Interviewer: The target is V-type ATP synthase subunit F: MDMYKKIGVVGDKDSVLAFKALGIDVFPVVEDEEARKTIDKLAMTGYAVIFVTEHVAKNIEETIERYTRQVLPAVILIPSNQGTLNIGKQRISDNVEKAVGVNIL

The starting binder is a nanobody, numbered sequentially along its chain: DVQLVESGGGLVQAGGSLRLSCAASGFTFSDYYMYWGRQAPGKGREWVSGINYDGDVTAYASSVKGRFTISRDNAKNTLYLQMNNLKPEDTALYYCARGIDYFRGFAYWGQGTQVTVSS

Modelled complex:
């Protein structure tokens, strides 16, 4: 595990499916424990950026807060049902750059 | 000061078992992912296993999956690696590290504990 290059999105199914077209790994989840465990697994398996929909994130705030205190991965909240059309490229690049020390988007 | 002290290594026959421990101090252990890594003589470092803050999510290198079990006891500030069905290729110096430190060039790795598996 010598390089973090992967980007994933965790969230409700309808909010995350559009990310597949962008080459982002998609992880639809239903339960709060499923969401927490998925995020933790991705953090250990080479994901530098993990997007989490706000609908899912609101129920696991302790998990989300834990990642704000760490350099990797960058856990970034995105609006539910707004998909990639609402992701500002600059905002994503800034958060990823802060987390890994280089721009990878 | 962050300290990680590995123990539990030794000489064991192929097919045998060992349990490694990693005693942590100088930081809030429960705030950190923890990893085991190893380095065989003349080889580069190999990531072995990882565990999340609460201990309920684990990950393993394919070479050890099904044989090794990572665990932690946050009340005792201790990380464990149960190694079963050991093979000669598991012979290495085993280290623990905080997950965030694993990719920062090894400055925070301890002395390690030697595991030697004889055939």
């Amino acid at each position: 595990m010598d390089m973090y290059k992967k980007i994933g999105v965790v969230g409700d199914k309808d909010s995350v499916l559009a990310f597949k077209a962008l080459g982002i790994d998609v992880f639809p989840v239903v339960e709060d424990e499923e969401a927490r465990k998925t995020i933790d697994k991705l953090a250990m398996t080479g994901y530098a950026v993990i997007f989490v929909t706000e609908h899912v994130a609101k129920n696991i705030e302790e998990t989300i807060e834990r990642y704000t205190r760490q350099v990797l991965p960058a856990v970034i909240l995105i609006p539910s049902n707004q998909g990639t059309l609402n992701i500002g490229k600059q905002r994503i690049s800034d958060n990823v750059e802060k987390a890994v020390g280089v721009n990878i988007l | 000061d962050v300290q990680l002290v590995e123990s539990g290594g030794g000489l064991v026959q192929a097919g045998g078992s060992l349990r490694l421990s990693c005693a942590a101090s100088g930081f809030t252990f429960s705030d950190y992912y923890m990893y085991w890594g190893r380095q065989a003589p003349g080889k580069g470092r190999e990531w072995v296993s990882g565990i999340n803050y609460d201990g309920d999510v684990t990950a393993y290198a394919s070479s050890v999956k099904g044989r090794f079990t990572i665990s932690r006891d946050n009340a005792k500030n201790t990380l464990y690696l149960q190694m079963n069905n050991l093979k000669p290729e598991d012979t290495a110096l085993y280290y623990c590290a905080r997950g965030i430190d694993y990719f920062r060039g090894f400055a925070y790795w301890g002395q390690g504990t030697q595991v030697t598996v004889s055939s």

All structures and binding effects here are computed, not measured.

The first candidate changes binder Val57 to Leu. The valine, in CDR2, rests against the target's helical Lys37, Asp40, Lys41 and Met44. I only have budget for variants predicted to improve binding. Does this qualify?

Designer: It doesn't; predicted binding drops sharply. No reliable pose emerges, so I can only infer that the longer leucine fits poorly against that helix.

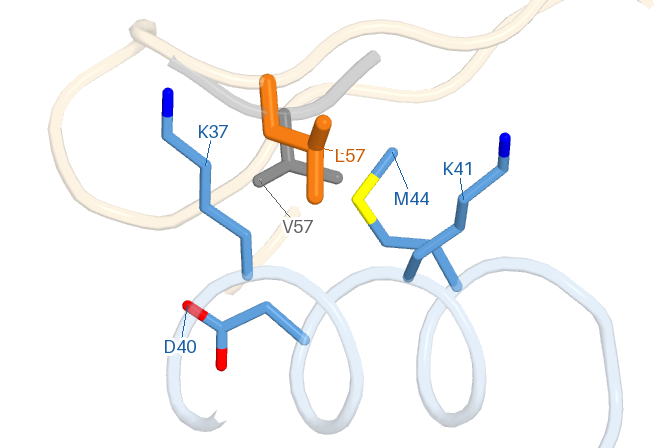
Binder Val57 to Leu, with the old side chain gray, the new one orange, and target Lys37, Asp40, Lys41 and Met44 blue. The close-ups each come from a single predicted structure, whose polar contacts are dashed; some don't hold up in repeat predictions, and the text doesn't count them.

Interviewer: Binder Tyr33, in CDR1, hydrogen-bonds to target Asp40 and Tyr67, and binder Asn52 also bonds to that aspartate. Is binding enhanced by Tyr33 to His, Asn52 to Ile and Val57 to Trp together?

Designer: No, it's predicted to be greatly diminished, with no dependable pose. Isoleucine cannot make asparagine's side-chain hydrogen bond, and tryptophan may crowd the helix, but their effects can't be separated.

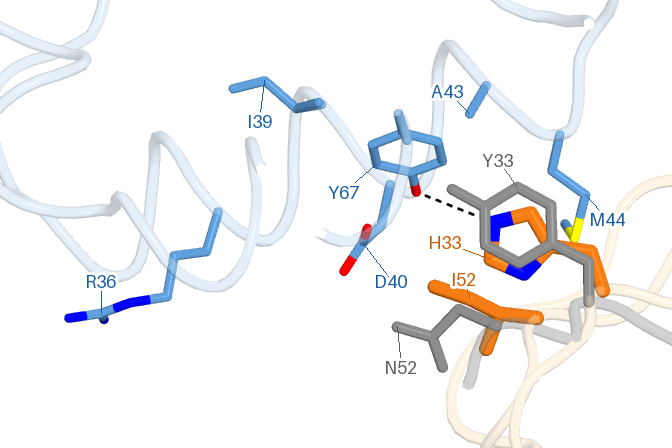
Binder Tyr33 to His and Asn52 to Ile, near target Asp40, Ala43, Met44 and Tyr67.

Interviewer: Binder Asp56 forms a salt bridge with target Arg36, close to target Glu33, while Ile100 in CDR3 grazes target Gln70. Is binding lost with Tyr33 to Lys, Asp56 to Gln and Ile100 to Val?

Designer: Yes, modelled binding declines steeply, and the placement is uncertain. Neutralizing position 56 might ease repulsion from the glutamate, but it also forfeits the salt bridge.

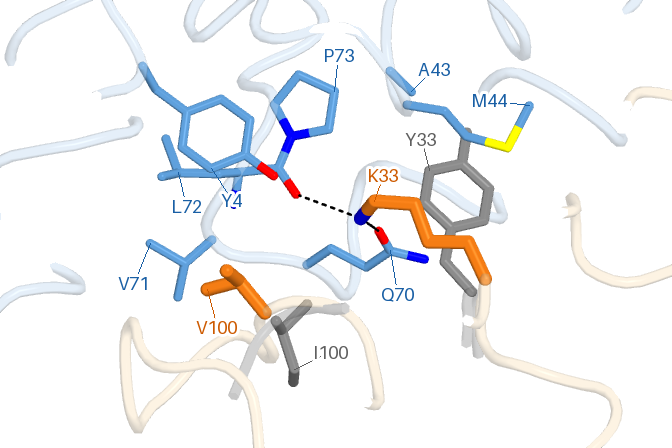
Binder Tyr33 to Lys and Ile100 to Val, near target Ala43, Met44, Gln70 and Leu72.

Interviewer: Binder Ala59 brushes target Lys41, Met44 and Thr45, and binder Phe103 leans on target Tyr4. Would you expect Ala59 to Asn, Ile100 to Trp and Phe103 to Val to loosen the hold?

Designer: Yes, it loosens in the prediction. Without a trustworthy pose, extra bulk at 100 and lost aromatic packing at 103 are only possible causes.

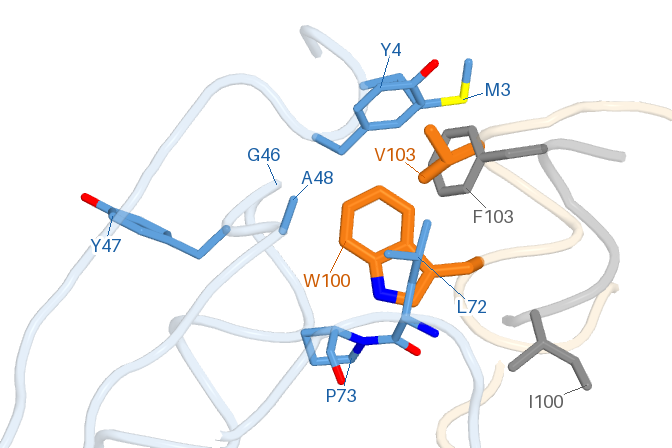
Binder Ile100 to Trp and Phe103 to Val, near target Met3, Tyr4, Leu72 and Pro73.

Interviewer: Binder Asp54, like Asp56, pairs with target Arg36. Do Asn52 to Lys, Asp54 to Trp and Asp56 to Gln earn a place in my budget?

Designer: They don't; computed binding falls a long way, leaving no convincing pose. Removing both acids and adding a lysine plausibly makes CDR2 a poor partner for the helix's positive charges.

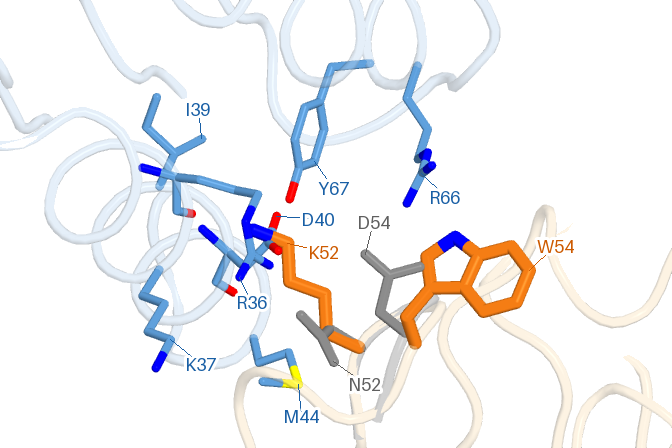
Binder Asn52 to Lys and Asp54 to Trp, laid onto the earlier pose beside target Arg36, Lys37 and Asp40.

Interviewer: Binder Gly50 only just reaches target Met44. Does the variant with Gly50 to Val, Asp56 to Glu and Val57 to His enhance binding?

Designer: No, expected binding is much diminished, and the pose is unresolved. The charge at 56 survives, so I suspect the larger side chains fit badly. The starting design remains the incumbent.

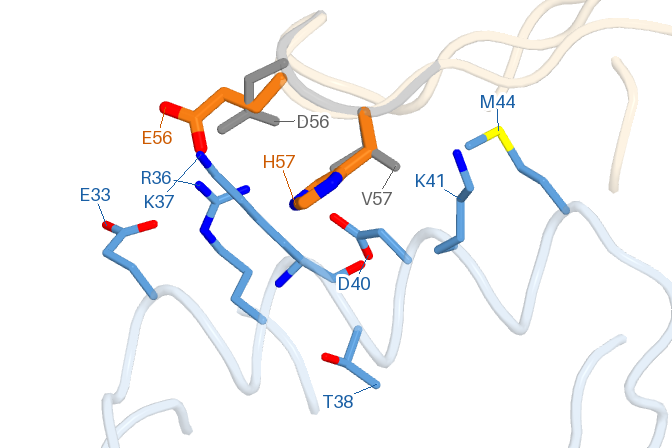
Binder Val57 to His and Asp56 to Glu, laid onto the earlier pose beside target Glu33, Arg36, Lys41 and Met44.

Interviewer: Binder Tyr53 lies against target Arg66 and hydrogen-bonds to target Gln70, the residue that binder Ile100 grazes. Is binding lost with Tyr53 to Trp and Ile100 to Gly?

Designer: No, it's predicted to be gained, and this becomes the incumbent. Trp53 covers target Arg66 and Tyr67, while Gly100 makes backbone-to-backbone hydrogen bonds with target Val71 and Leu72. The binder gives up Asp54's salt bridge and Phe103's packing. The broader ring offers more surface, and glycine may let CDR3 approach the target loop, though neither replacement can be credited alone.

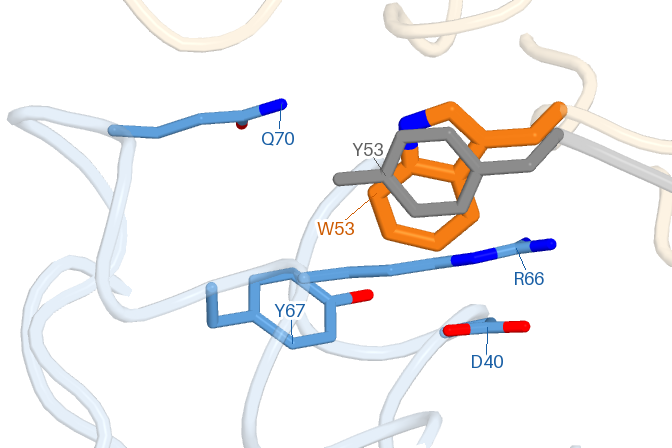
Binder Tyr53 to Trp, with target Asp40, Arg66, Tyr67 and Gln70.

Interviewer: Binder Tyr33 now contacts target Tyr4, Ala43 and Met44. Binder Asn52 still bonds to target Asp40, and binder Thr58's backbone to target Lys41. Should Tyr33 to Met, Asn52 to Tyr and Thr58 to Gln loosen the grip?

Designer: Yes, the modelled grip loosens greatly, with no credible pose. One possibility is that tyrosine is too large to reproduce asparagine's close polar contact.

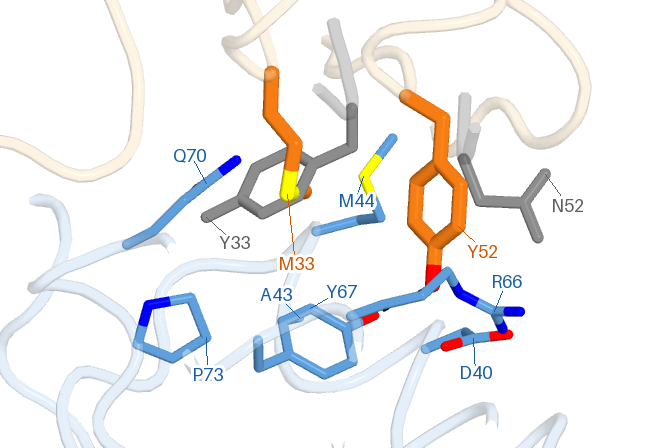
Binder Tyr33 to Met and Asn52 to Tyr, near target Asp40, Ala43, Met44 and Tyr67.

Interviewer: Binder Tyr35 lightly touches target Tyr4, and binder Val57 still sits on the helix. Is Tyr35 to Val with Val57 to Trp worth funding?

Designer: It isn't; predicted binding plunges, and no pose is reliable. Every candidate that enlarges Val57 has fared badly, which suggests limited room, although only leucine appears on its own.

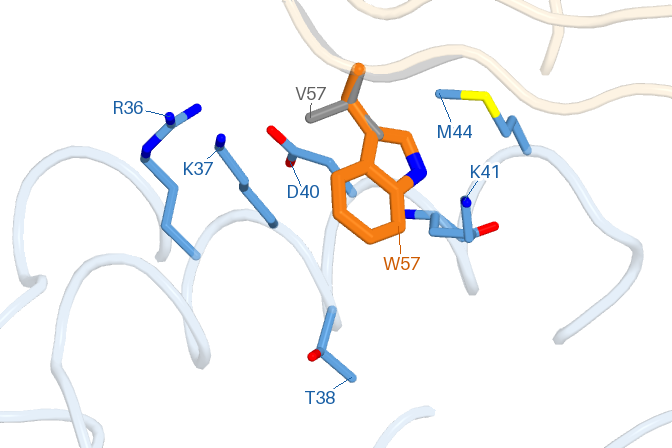
Binder Val57 to Trp, laid onto the earlier pose beside target Lys37, Asp40, Lys41 and Met44.

Interviewer: In the incumbent, Asp54 merely skims target Arg66. Is binding enhanced by Asp54 to Asn?

Designer: No, it's essentially unaltered in the prediction, so the incumbent stays. Asn54 skims target Arg36, and binder Asp31 loses a backbone hydrogen bond to target Gln70. With its salt bridge already gone, the charge at 54 probably matters little.

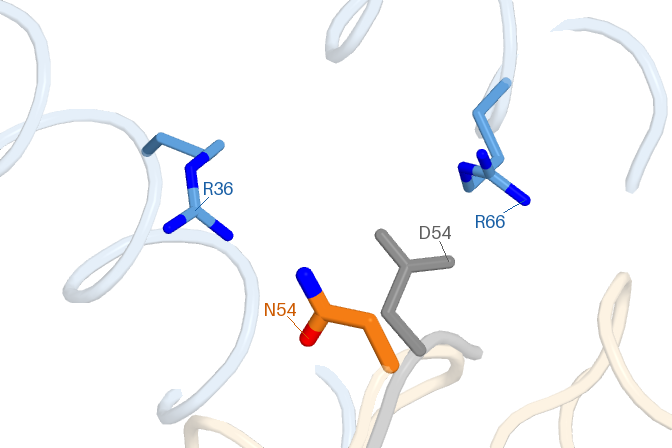
Binder Asp54 to Asn, with target Arg36 and Arg66.

Interviewer: Binder Tyr102 bonds to target Tyr4's backbone and nestles against that residue and target Leu72, one of binder Gly100's partners. Is binding lost with Tyr33 to Asn, Gly100 to Arg and Tyr102 to Trp?

Designer: No, computed binding is preserved, though the incumbent stands. Arg100 loses the backbone bonds and Trp102 finds no steady contact. Meanwhile Asn33 bonds to target Tyr67, binder Tyr35 and Asn52 join it against target Met44, and binder Asp54 regains its salt bridge. Gains on the helices may offset losses in CDR3.

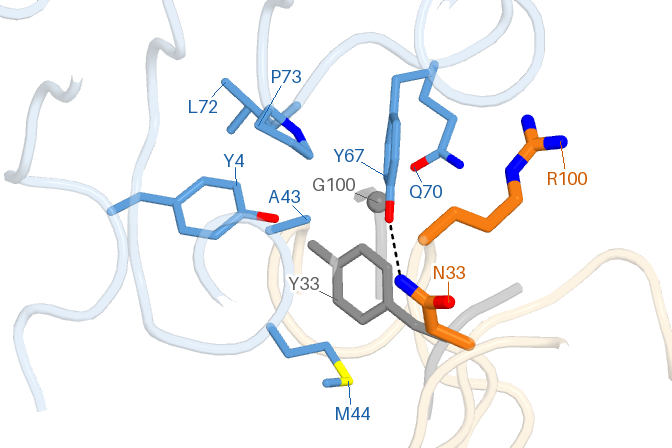
Binder Tyr33 to Asn and Gly100 to Arg, near target Met44, Tyr67, Gln70 and Leu72.

Interviewer: Binder Trp53 covers target Arg66 and Tyr67, binder Asp56 pairs with target Arg36, and binder Phe103 grazes target Val100. Would Trp53 to Gln, Asp56 to Trp and Phe103 to Ile weaken the hold?

Designer: Yes, the predicted hold is far weaker. Ile103 reaches target Leu72, but Gln53 keeps only target Arg66, Trp56 has no stable partner, and binder Trp47 leaves target Met1. Losing both the salt bridge and the broad ring could explain it.

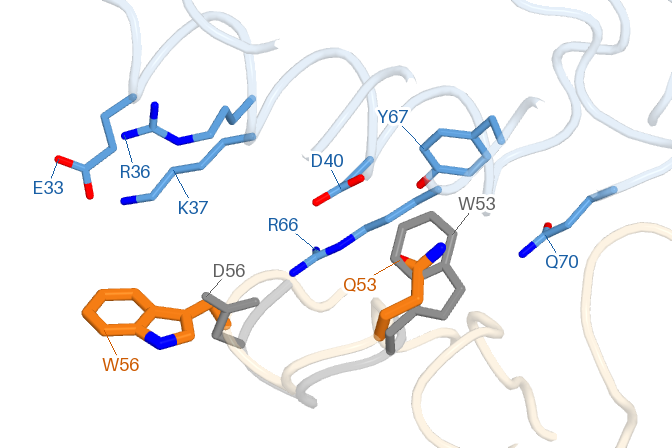
Binder Trp53 to Gln and Asp56 to Trp, near target Glu33, Arg36, Arg66 and Tyr67.

Interviewer: Binder Ile51 has only marginal contact with target Met44. Does Ile51 to Pro qualify for my budget?

Designer: It doesn't; modelled binding goes down. Proline keeps that faint contact, but the binder's Asp31 and Gly100 lose their backbone bonds to the target loop. Proline restricts the backbone and lacks an amide hydrogen, so it may distort the strand supporting CDR2 and change how the binder sits.

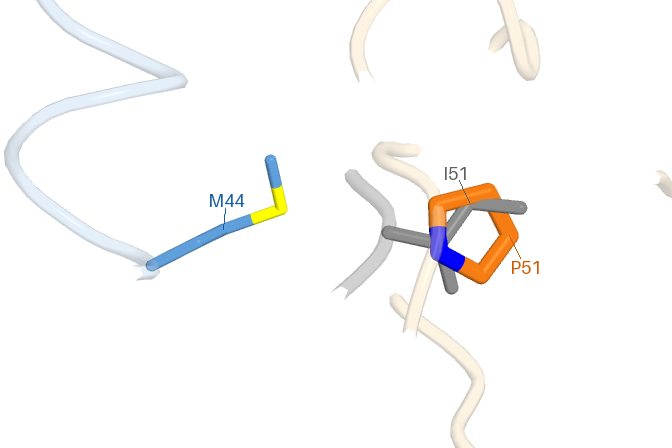
Binder Ile51 to Pro, with target Met44.

Interviewer: Binder Gly99 has no steady contact, Asp54 hardly any, and Tyr102 lies against target Tyr4 and Leu72. Is binding enhanced by Asp54 to Asn, Gly99 to Ile and Tyr102 to Lys?

Designer: Yes, it's predicted to be enhanced, and all three pass into the new incumbent. The pose shifts. Ile99 presses against target Gln70, Val71 and Ile104. Lys102 lies along target Thr68 and Gln70 and bonds to the backbones of target Thr68 and Arg69. Since Asn54 alone changes little, the gain probably comes from the CDR3 pair adding hydrophobic contact and hydrogen bonds.

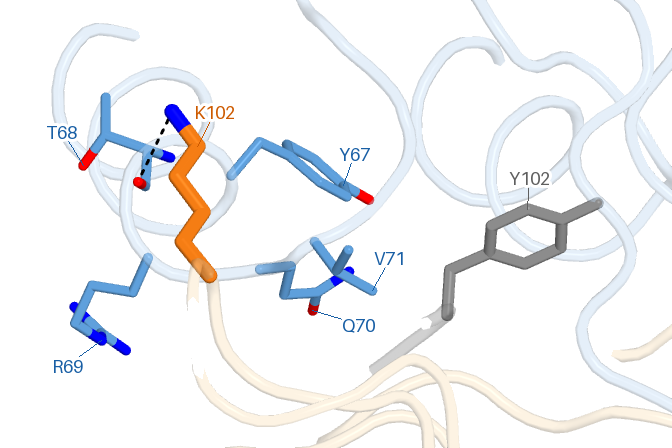
Binder Tyr102 to Lys, with the old binder laid onto the new pose beside target Thr68, Arg69 and Gln70.

Interviewer: Phe106, in the binder's CDR3, rests on target Val71 and Val102. Does Phe106 to Leu cost any binding?

Designer: No, expected binding is about the same, and the incumbent keeps phenylalanine. Leu106 only brushes target Val71, and binder Asp56 slips off target Lys37. The ring's packing seems dispensable here.

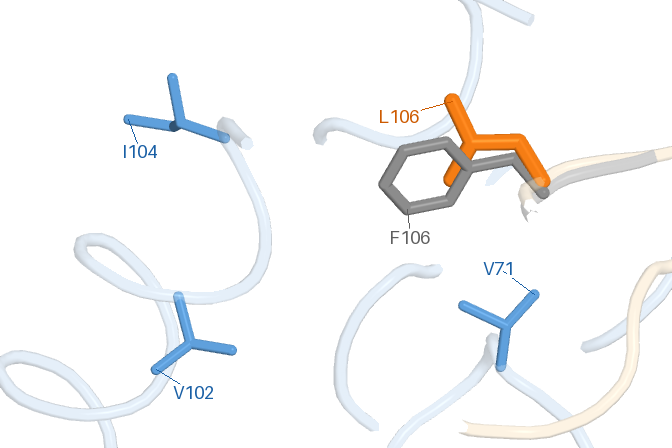
Binder Phe106 to Leu, with target Val71, Val102 and Ile104.

Interviewer: Take binder Ile99, against target Gln70, Val71 and Ile104. Would you expect Ile99 to Asn to loosen the hold?

Designer: Yes, the computed hold loosens. Asn99 hydrogen-bonds to target Gln70, but the isoleucine's packing disappears, and target Val71 loses both its bond to binder Gly100 and its contact with binder Phe106. The two side chains are similar in size, so this patch appears to prefer a nonpolar one.

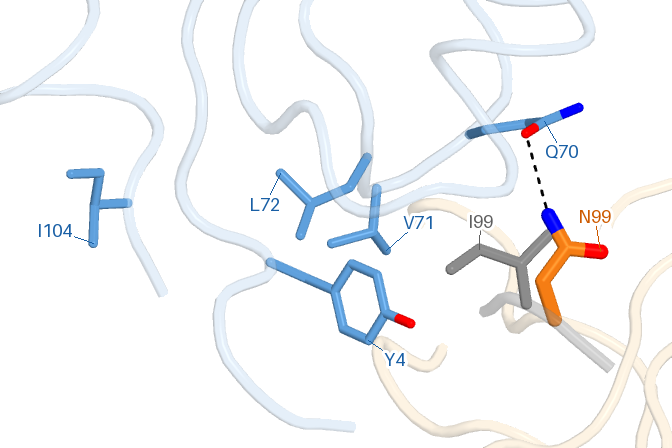
Binder Ile99 to Asn, near target Gln70, Val71, Leu72 and Ile104.

Interviewer: Binder Tyr33 currently bonds to target Asp40 and Tyr67 and lies against both, plus target Ala43 and Met44. Does Tyr33 to Asn alone make my budget?

Designer: It qualifies; predicted binding goes up, making it the incumbent. Asn33 keeps the bond to target Tyr67 and the contact with target Met44. Binder Tyr35 now reaches that methionine and target Ala43's backbone, and binder Tyr32 meets target Gln70, although the binder's Val57 and Ile99 shed some contacts. A smaller polar residue may let its neighbours settle closer.

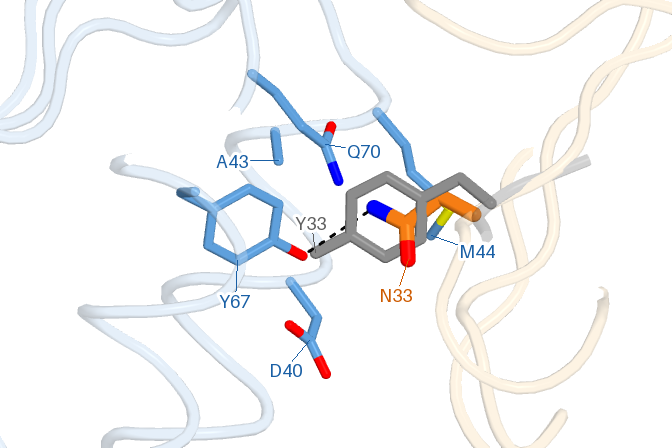
Binder Tyr33 to Asn, near target Asp40, Ala43, Met44 and Tyr67.

Interviewer: Which design comes out best overall?

Designer: This one, which is predicted to bind far better than the start. It carries Tyr33 to Asn, Tyr53 to Trp, Asp54 to Asn, Gly99 to Ile, Ile100 to Gly and Tyr102 to Lys, and its interface is modelled with confidence.

Its sequence is: DVQLVESGGGLVQAGGSLRLSCAASGFTFSDYNMYWGRQAPGKGREWVSGINWNGDVTAYASSVKGRFTISRDNAKNTLYLQMNNLKPEDTALYYCARIGDKFRGFAYWGQGTQVTVSS

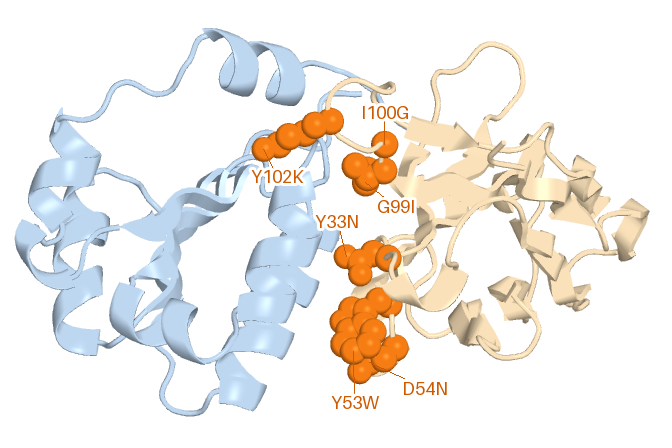
The whole final complex, with the target pale blue, the binder pale orange, and side chains that differ from the start as orange spheres.

Interviewer: So what does this target want from a binder?

Designer: Along the target helix from Arg36 to Met44, the predictions favor compact binder residues: valine at 57 for packing, asparagine at 52 to bond with target Asp40, and aspartate at 56 to pair with target Arg36. Nearby they favor a small polar asparagine at 33, with Tyr35 beside it, and a broad aromatic ring at 53 against target Arg66.

Around target Thr68 to Leu72, they favor a close-fitting CDR3, with hydrophobic isoleucine at 99, and glycine at 100 and lysine at 102 bonding to the target's backbone. The evidence for binder positions 52, 53, 56, 100 and 102 comes from combined replacements, so it is less certain.

Binder position 54 tolerates losing its charge, and 106 tolerates leucine. The predictions argue against enlarging Val57, putting proline at 51 or polar asparagine at 99, and combinations that discard Asn52 or Asp56.